# Variants of a minibinder against a DUF488 domain-containing protein

The target was a DUF488 domain-containing protein from Pseudobdellovibrionaceae.

Target sequence: MAKLFTVGYEGCDINQFVAGLKENGIEHLADIRKNPVSGKKGFSKKRLAEELAKEGIEYTHWPSLGVPTLWRKEAKAKIITRDKMFKDYVKKVLPEVSEEIAELKKLILKKKLVLLCYEADESDCHRHYLVQEMQKKKKIKVVNLVLKPESPRLFNLTMNKNLSS

Starting binder sequence: QSKSGKSRAELLAEIRGYTDQIERDSREAQALRDRARALRRRGGRADLDQRQDNEDRALWLIDQVEDNQFQIIVNLMDLAAM

Predicted complex (target, then binder):
């Protein structure tokens, strides 16, 4: 059974993010942002690829799998809802990217591959709908990674006392 | 009252705020591009990461400028409908 990972970098710094990918054995990051530019240091295309390469993680960019820039701006300005934007993504973008989806399906048989976008919550991201499309007529196990810690470990102080030598 | 429920004064104040942000972001983007150009003229390999970070930040700021320009248009359309 093929396995597919997804991740968002919301709430991560670049060091946290890369370490989390390494910990999960990720070998390939497929960037599905239409415009791979971020105000968060390390997450624009070239720097992200360089940081990943330091840990042996391959980077590819798949702009055709992204949400069109105009739609994202309209949703941000609340001219359309995010639900409308995602419905249009399913109806108008996904039918035009069957070759990219077929290539992704081949890649996940060979490598632990993660789809990247911004949102920590995959249900509020176009990656949710891309994954649903990829799962049609193919058994794919999906792992939605959450790399931001949910809770600090208060327990570390106790462990430090126990580990002293 | 506009369609969004905001007064004319509120819509105009928001336009002023978006305009001020556009000016700040445009100045910072230009400064980052100028710094990247200066680093490129020096030609050092050690400067490649900093040049790329500056160029990436400038591109992101221009994207933010475009977002704020779009929002000004939305507010102007709301004002015109009042």
């Amino acid at each position: 059974m093929a396995k597919l990972f997804t991740v968002g970098y919301e709430g991560c710094d670049i060091n946290q993010f890369v370490a989390g990918l390494k910990e999960n054995g990720i070998e390939h990051l497929a960037d599905i942002r239409k415009n791979p530019v971020s105000g968060k240091k390390g997450f624009s295309k070239k720097r992200l690829a360089e940081e990943l390469a330091k840990e042996g993680i391959e980077y590819t960019h798949w702009p055709s799998l992204g949400v069109p820039t105009l739609w994202r701006k309209e949703a941000k300005a609340k001219i359309i809802t995010r639900d409308k934007m995602f419905k249009d993504y399913v109806k108008k973008v996904l039918p035009e990217v069957s070759e990219e989806i077929a290539e992704l399906k081949k890649l996940i048989l060979k490598k632990k591959l993660v789809l990247l976008c911004y949102e920590a919550d995959e249900s509020d991201c176009h990656r949710h709908y891309l994954v649903q499309e990829m799962q049609k007529k193919k058994k794919i196990k999906v792992v939605n990674l959450v790399l931001k810690p949910e809770s600090p470990r208060l327990f570390n102080l106790t462990m430090n006392k126990n580990l002293s030598s | 009252q506009s369609k969004s429920g905001k007064s004319r004064a509120e819509l105009l104040a928001e336009i002023r705020g978006y305009t001020d942000q556009i000016e700040r972001d445009s100045r910072e983007a230009q400064a980052l591009r100028d710094r990247a150009r200066a680093l490129r003229r020096r030609g050092g390999r050690a400067d490649l990461d900093q040049r790329q970070d500056n160029e990436d930040r400038a591109l992101w700021l221009i994207d933010q400028v475009e977002d704020n320009q779009f929002q000004i248009i939305v507010n102007l359309m709301d004002l015109a409908a009042m």

Every structure and outcome here was predicted by computer, and none was measured in a laboratory.

## Glutamate in place of Asp56, lysine in place of Asp67

With glutamate in place of Asp56 and lysine in place of Asp67, both on the binder's second helix, predicted binding was far weaker than for the starting design. Asp56 had rested against target Ser44, and Asp67 had formed salt bridges with target Lys73 and Lys76. The mutant could not be placed reliably on the target. Repulsion between lysines was a plausible cause, although the longer side chain at position 56 may have contributed.

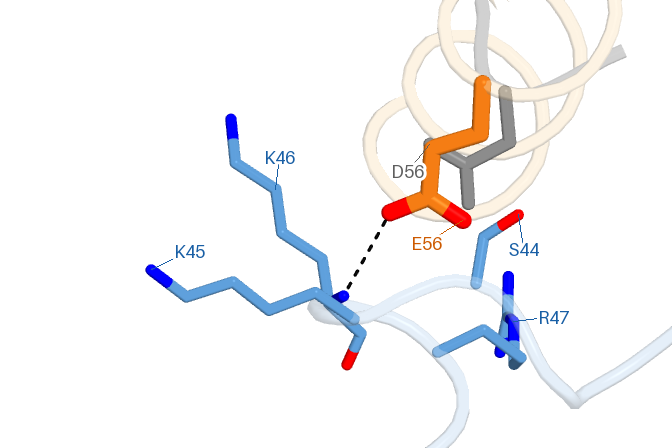
Glutamate (orange) in place of binder Asp56 (gray), with target Ser44, Lys45, Lys46 and Arg47 in blue. Each close-up shows one of several predicted models, with close polar atoms joined by dashes; a bond that most other predictions lack is treated as absent in the text.

## Serine in place of Asp49, alanine in place of Leu59

Serine in place of Asp49 and alanine in place of Leu59 left predicted binding about the same. At binder position 49, a hydrogen bond to target Arg47 replaced the salt bridge and packing, and a negative charge near target Glu50 disappeared, perhaps offsetting the loss. Further along the second helix, alanine scarcely reached target Val37, which leucine had lain against. The starting design was retained.

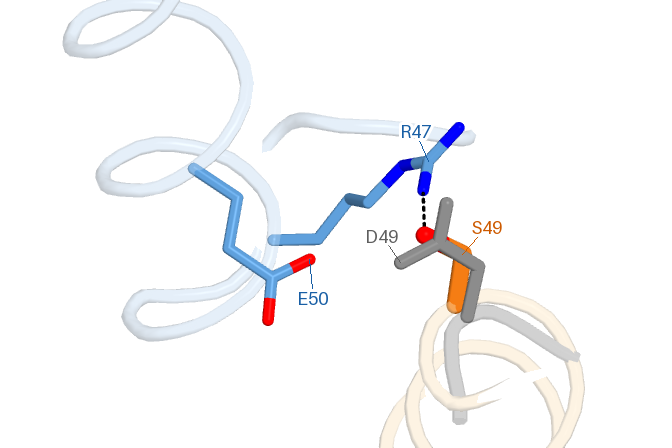
Serine in place of binder Asp49, with target Arg47 and Glu50.

## Tyrosine in place of Asp53 and Asp67

Predicted binding became far weaker with tyrosine in place of both Asp53 and Asp67. These binder residues had formed salt bridges, the former with target Arg47 and the latter with target Lys73 and Lys76. No dependable bound arrangement emerged. Bulky, neutral rings probably could not stand in for carboxylates on this basic surface, though the effects of the two mutations were not separated.

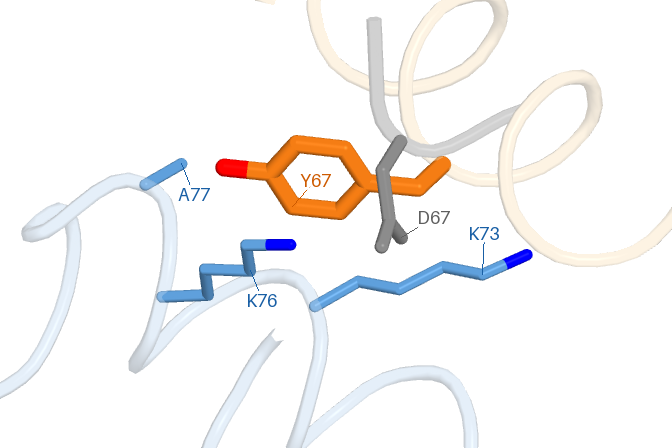
Tyrosine in place of binder Asp67, with target Lys73, Lys76 and Ala77.

## Methionine in place of Glu23

Methionine in place of Glu23, on the binder's first helix, made no appreciable difference to predicted binding. Neither side chain engaged the target consistently. Binder Gln52 lost its packing against target Arg47, apparently at little cost, and the starting design remained the best design so far.

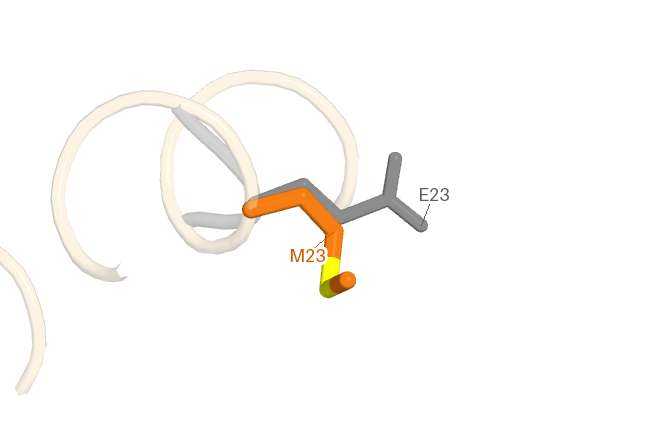
Methionine in place of binder Glu23, with no target residue near enough to be drawn.

## Phenylalanine in place of Gln71

Phenylalanine in place of Gln71, on the binder's second helix, made predicted binding far stronger. Glutamine had only grazed target Ala77, whereas the ring settled against target Lys76 and Ala77. An alanine methyl group and the hydrocarbon stem of a lysine offer a nonpolar patch, which probably suited the ring better than the amide. Meanwhile, binder Asp63 exchanged its salt bridge and backbone hydrogen bond with target Lys73 for a hydrogen bond to target Asn35. This mutant became the best design so far.

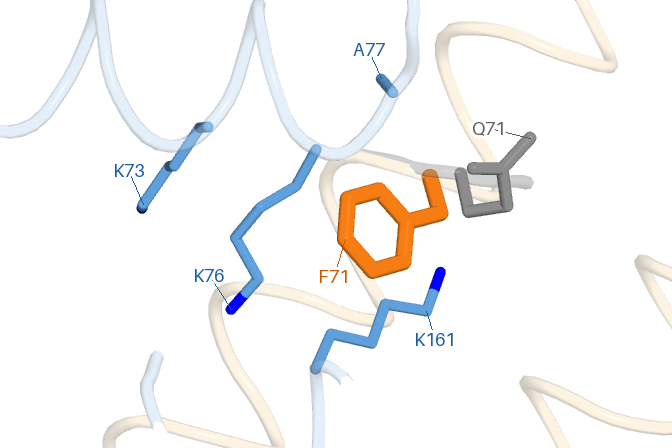
Phenylalanine in place of binder Gln71, with target Lys73, Lys76, Ala77 and Lys161.

## Phenylalanine in place of Asp63

Adding phenylalanine in place of Asp63 gave stronger predicted binding than the best design so far. The binder's aspartate had been hydrogen-bonded to target Asn35, while the ring lay across both Asn35 and Val37 in a target loop. Covering this surface may have been worth more than a hydrogen bond from a carboxylate, which is costly to strip of water. Phe63 was carried forward alongside Phe71.

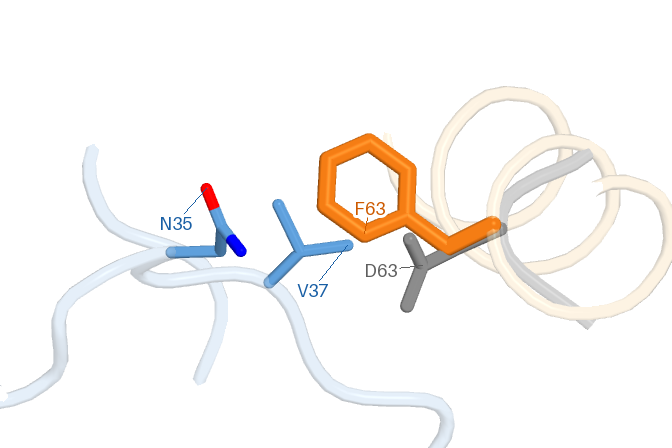
Phenylalanine in place of binder Asp63, with target Asn35 and Val37.

## Leucine in place of Ile73

Predicted binding was essentially unchanged by leucine in place of Ile73. Although this position lay on the binder's second helix, among interface residues, neither of these similar side chains kept in contact with the target. The mutation was not adopted.

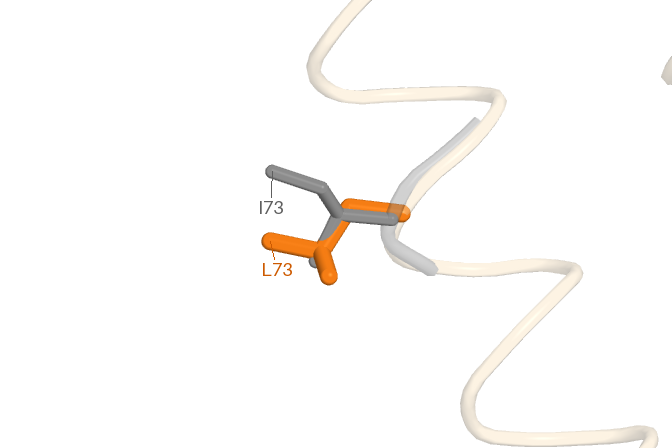
Leucine in place of binder Ile73, with no target residue close enough to show.

## Tyrosine in place of Phe63, asparagine in place of Phe71

A mutant with tyrosine in place of Phe63 and asparagine in place of Phe71 had weaker predicted binding than the best design so far. Tyrosine preserved the packing against target Asn35 and Val37, but asparagine lost target Lys76 and only brushed Ala77. The contacts therefore pointed to binder position 71, although a penalty from the tyrosine hydroxyl could not be excluded.

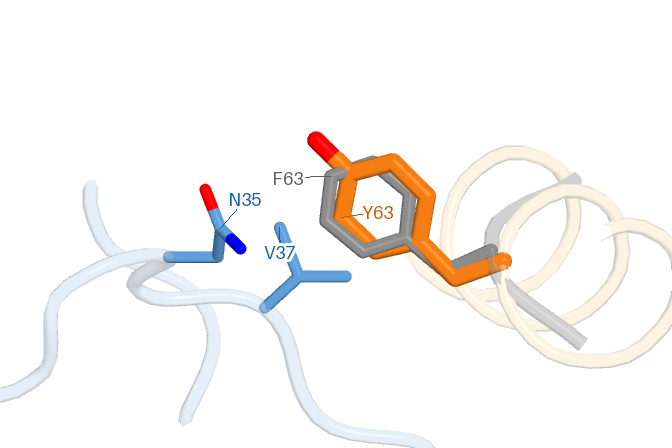
Tyrosine in place of binder Phe63, with target Asn35 and Val37.

## Tyrosine in place of Phe70

With tyrosine in place of Phe70, predicted binding held steady. The binder's phenylalanine had nestled among target Leu70, Lys73, Glu74, Ala77 and Ile79, a largely helical surface. Tyrosine retained Lys73, Ala77 and Ile79, which suggested that either ring could supply the packing that mattered. Phenylalanine was kept.

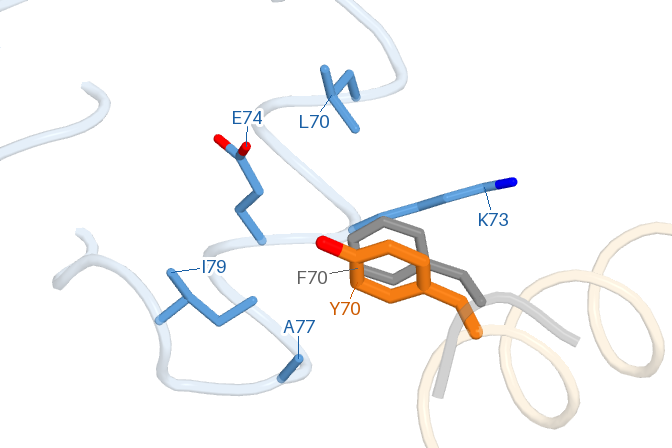
Tyrosine in place of binder Phe70, with target Leu70, Lys73, Glu74, Ala77 and Ile79.

## Alanine in place of Leu59

On its own, alanine in place of Leu59 left predicted binding much as it was. Most of the contact with target Val37 vanished, while target Arg72 gained packing from binder Phe63 and a salt bridge from binder Asp67. Either leucine had contributed little or the new contacts compensated for it. The best design so far stayed the same.

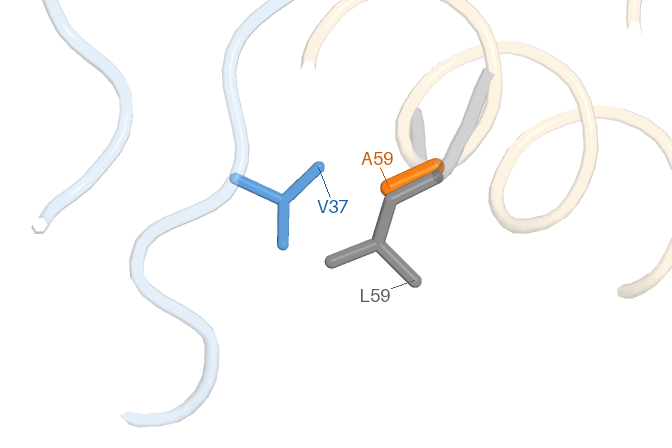
Alanine in place of binder Leu59, with target Val37.

## Histidine in place of Asp56, aspartate in place of Trp60

Histidine in place of Asp56, together with aspartate in place of Trp60, made predicted binding far weaker. Binder Asp56 had touched target Ser44, and binder Trp60 had spread over target Val37, Ser38 and Gly39. The mutant had no trustworthy position on the target. A broad indole can lie close to a loop backbone exposed by small residues, as a short carboxylate cannot, so its loss was a likely cause. The histidine's share remained unknown.

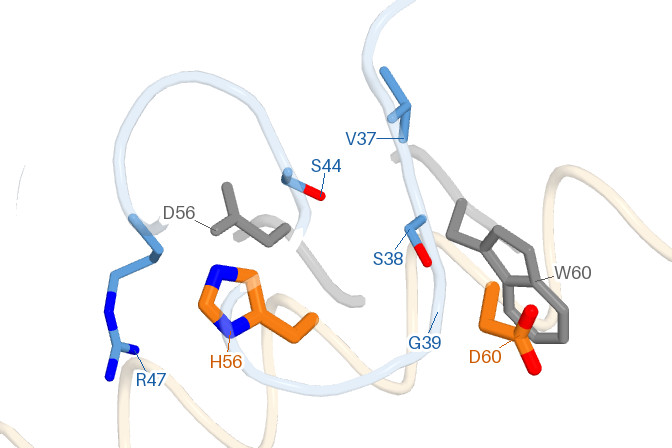
Aspartate in place of binder Trp60 and histidine in place of binder Asp56, with target Val37, Ser38, Gly39, Ser44 and Arg47.

## Isoleucine in place of Phe71

Isoleucine in place of Phe71 roughly matched the best design so far in predicted binding. It still pressed against target Ala77, while target Lys76 gained a hydrogen bond with binder Gln64 and packing from binder Asp67. That aspartate also formed a salt bridge with target Arg72. Position 71 thus seemed to need nonpolar bulk, though not necessarily a ring. Phe71 stayed in the design.

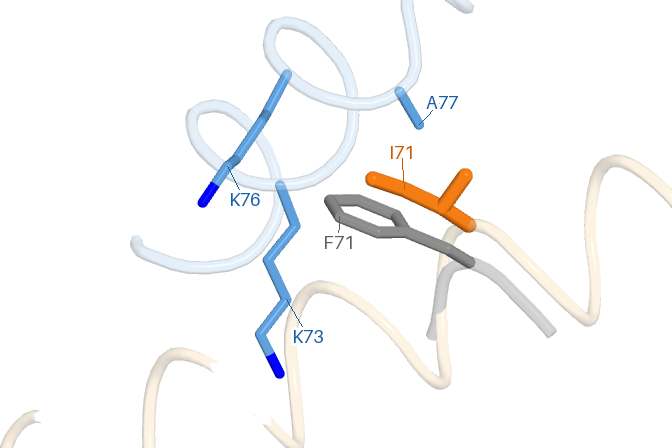
Isoleucine in place of binder Phe71, with target Lys73, Lys76 and Ala77.

## Glutamate in place of Asp49

Little happened to predicted binding with glutamate in place of Asp49. The binder's aspartate had leaned on target Arg47, close to the like charge of target Glu50. Glutamate kept that packing and formed salt bridges with target Arg47 and Lys54, but approached target Glu51. Attraction and repulsion may have balanced on this patch of mixed charge, and the mutation was set aside.

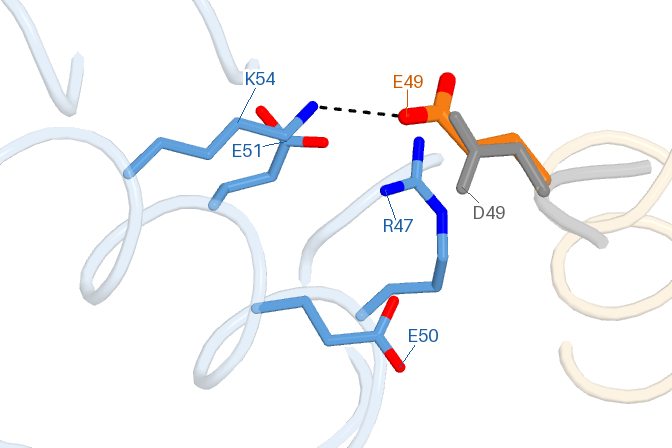
Glutamate in place of binder Asp49, with target Arg47, Glu50, Glu51 and Lys54.

## Proline in place of Arg57, arginine in place of Glu66

The binder with proline in place of Arg57 and arginine in place of Glu66 showed far weaker predicted binding. The contacts explained little: position 57 lost a glancing touch with target Gly39, position 66 still skimmed target Lys73, and binder Asp67 gained packing against that lysine. Proline, which lacks a backbone amide hydrogen, may have disturbed the interface helix. The charge reversal beside a target lysine could also have been unfavorable.

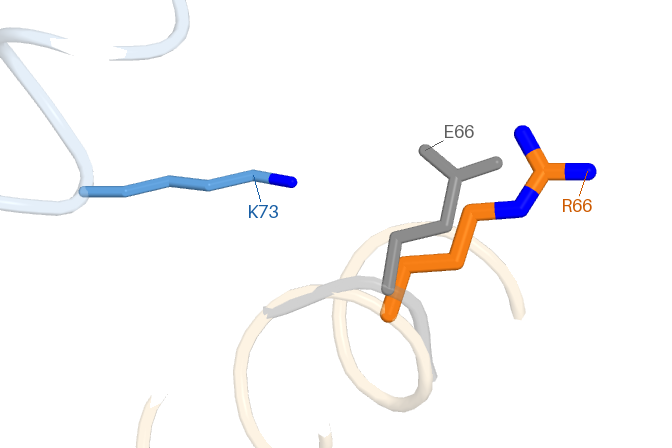
Arginine in place of binder Glu66, with target Lys73.

## Alanine in place of Leu59, isoleucine in place of Leu79

Combining alanine in place of Leu59 with isoleucine in place of Leu79 produced no clear shift in predicted binding. Contact with target Val37 again dwindled as binder Phe63 and Asp67 engaged target Arg72. Binder position 79, near the end of the second helix, had no lasting contact with the target before or after. Neither mutation was taken from this mutant.

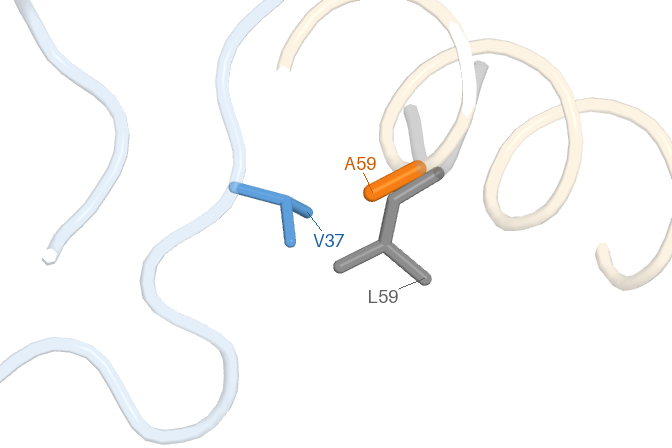
Alanine in place of binder Leu59, shown with target Val37.

## Alanine in place of Arg51 and Leu59

Predicted binding was stronger with alanine in place of both Arg51 and Leu59. As before, binder Ala59 hardly reached target Val37, and binder Phe63 and Asp67 picked up target Arg72. Packing was lost between binder Asp49 and target Arg47, and between binder Asp53 and target Lys41.

Because Ala59 alone had been neutral in the same background, the gain appeared to depend on Ala51, at least in this pairing. The contacts did not explain it, since binder position 51 never engaged the target steadily. Removing a positive charge may have eased long-range repulsion from the basic target surface. Both mutations entered the best design so far.

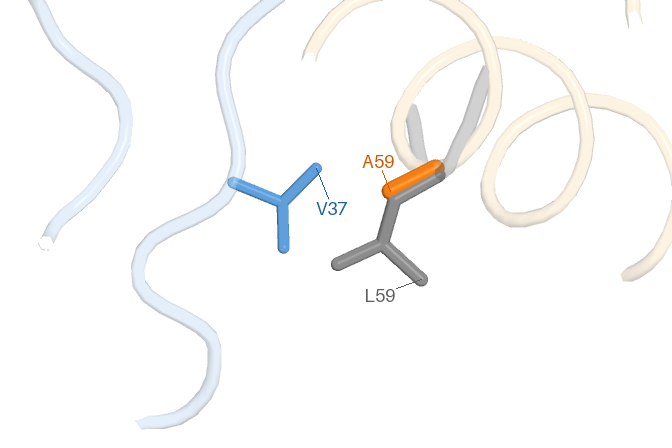
Target Val37 with alanine in place of binder Leu59.

## Aspartate in place of Phe71

Aspartate in place of Phe71 led to weaker predicted binding. The ring's packing against target Lys76 and Ala77 gave way to a faint contact with Ala77, and no salt bridge to the lysine appeared. Together with glutamine, asparagine and isoleucine at this binder position, the result suggested that nonpolar coverage mattered more here than complementary charge.

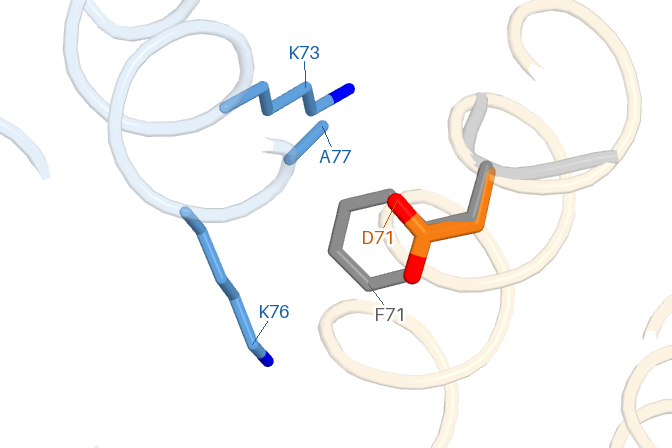
Aspartate in place of binder Phe71, with target Lys73, Lys76 and Ala77.

## Isoleucine in place of Thr19, aspartate in place of Phe63

When the binder carried isoleucine in place of Thr19 and aspartate in place of Phe63, predicted binding was weaker. Position 19, on the first helix, made no persistent target contact in either form. Asp63 regained its hydrogen bond to target Asn35, but the ring's packing against target Asn35 and Arg72 was lost, as was the salt bridge from binder Asp67 to Arg72. Position 63 was the likelier cause, in line with the earlier single mutation there.

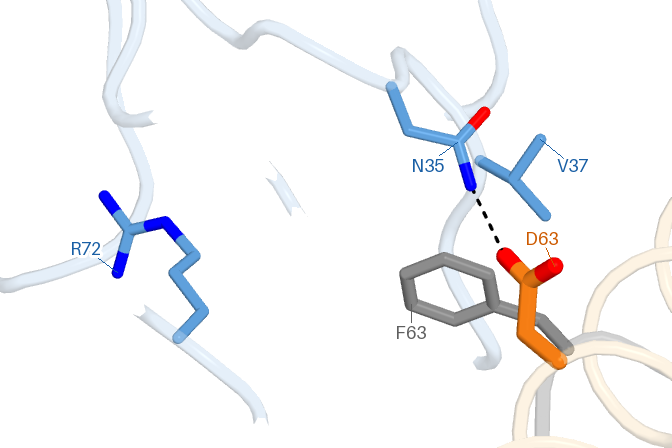
Aspartate in place of binder Phe63, with target Asn35, Val37 and Arg72.

## The final design

The best design overall carried alanine in place of Arg51 and Leu59, and phenylalanine in place of Asp63 and Gln71. Its interface was modelled with confidence, and its predicted binding was far stronger than that of the starting design.

Final binder sequence: QSKSGKSRAELLAEIRGYTDQIERDSREAQALRDRARALRRRGGRADLDQAQDNEDRAAWLIFQVEDNQFFIIVNLMDLAAM

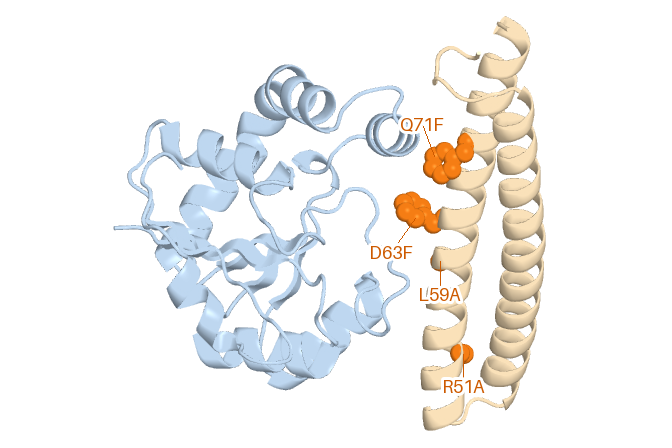
The whole final complex, with the target in pale blue, the binder in pale orange and side chains that differ from the start as orange spheres.

## What the target wanted from a binder

The predictions favored a helix presenting both large nonpolar groups and acidic side chains. Binder Trp60 covered the target loop from Val37 to Gly39, and binder Phe63, preferred over aspartate, met target Asn35 and Arg72. Binder Phe70, Phe71 and Val74 covered the region around target Ala77 and Ile79. Tyrosine served about equally well at position 70, as did isoleucine at 71.

Among the binder's acids, Asp53 paired with target Lys41 and Arg47, and Asp67 with target Arg72 and Lys76. Binder Asp49 also paired with Arg47, but serine and glutamate were tolerated there. Binder Gln52 and Asp56 rested against target Lys46 and Ser44, respectively. Alanine sufficed at binder position 59 and, in its company, was favored over arginine at 51.

The predictions disfavored the polar or acidic residues tried at binder position 71. They also argued against removing Trp60, replacing the aspartates at 53, 56 and 67, putting positive charge at 66 or 67, or placing proline within the interface helix, although each of those cautions rested on paired mutations.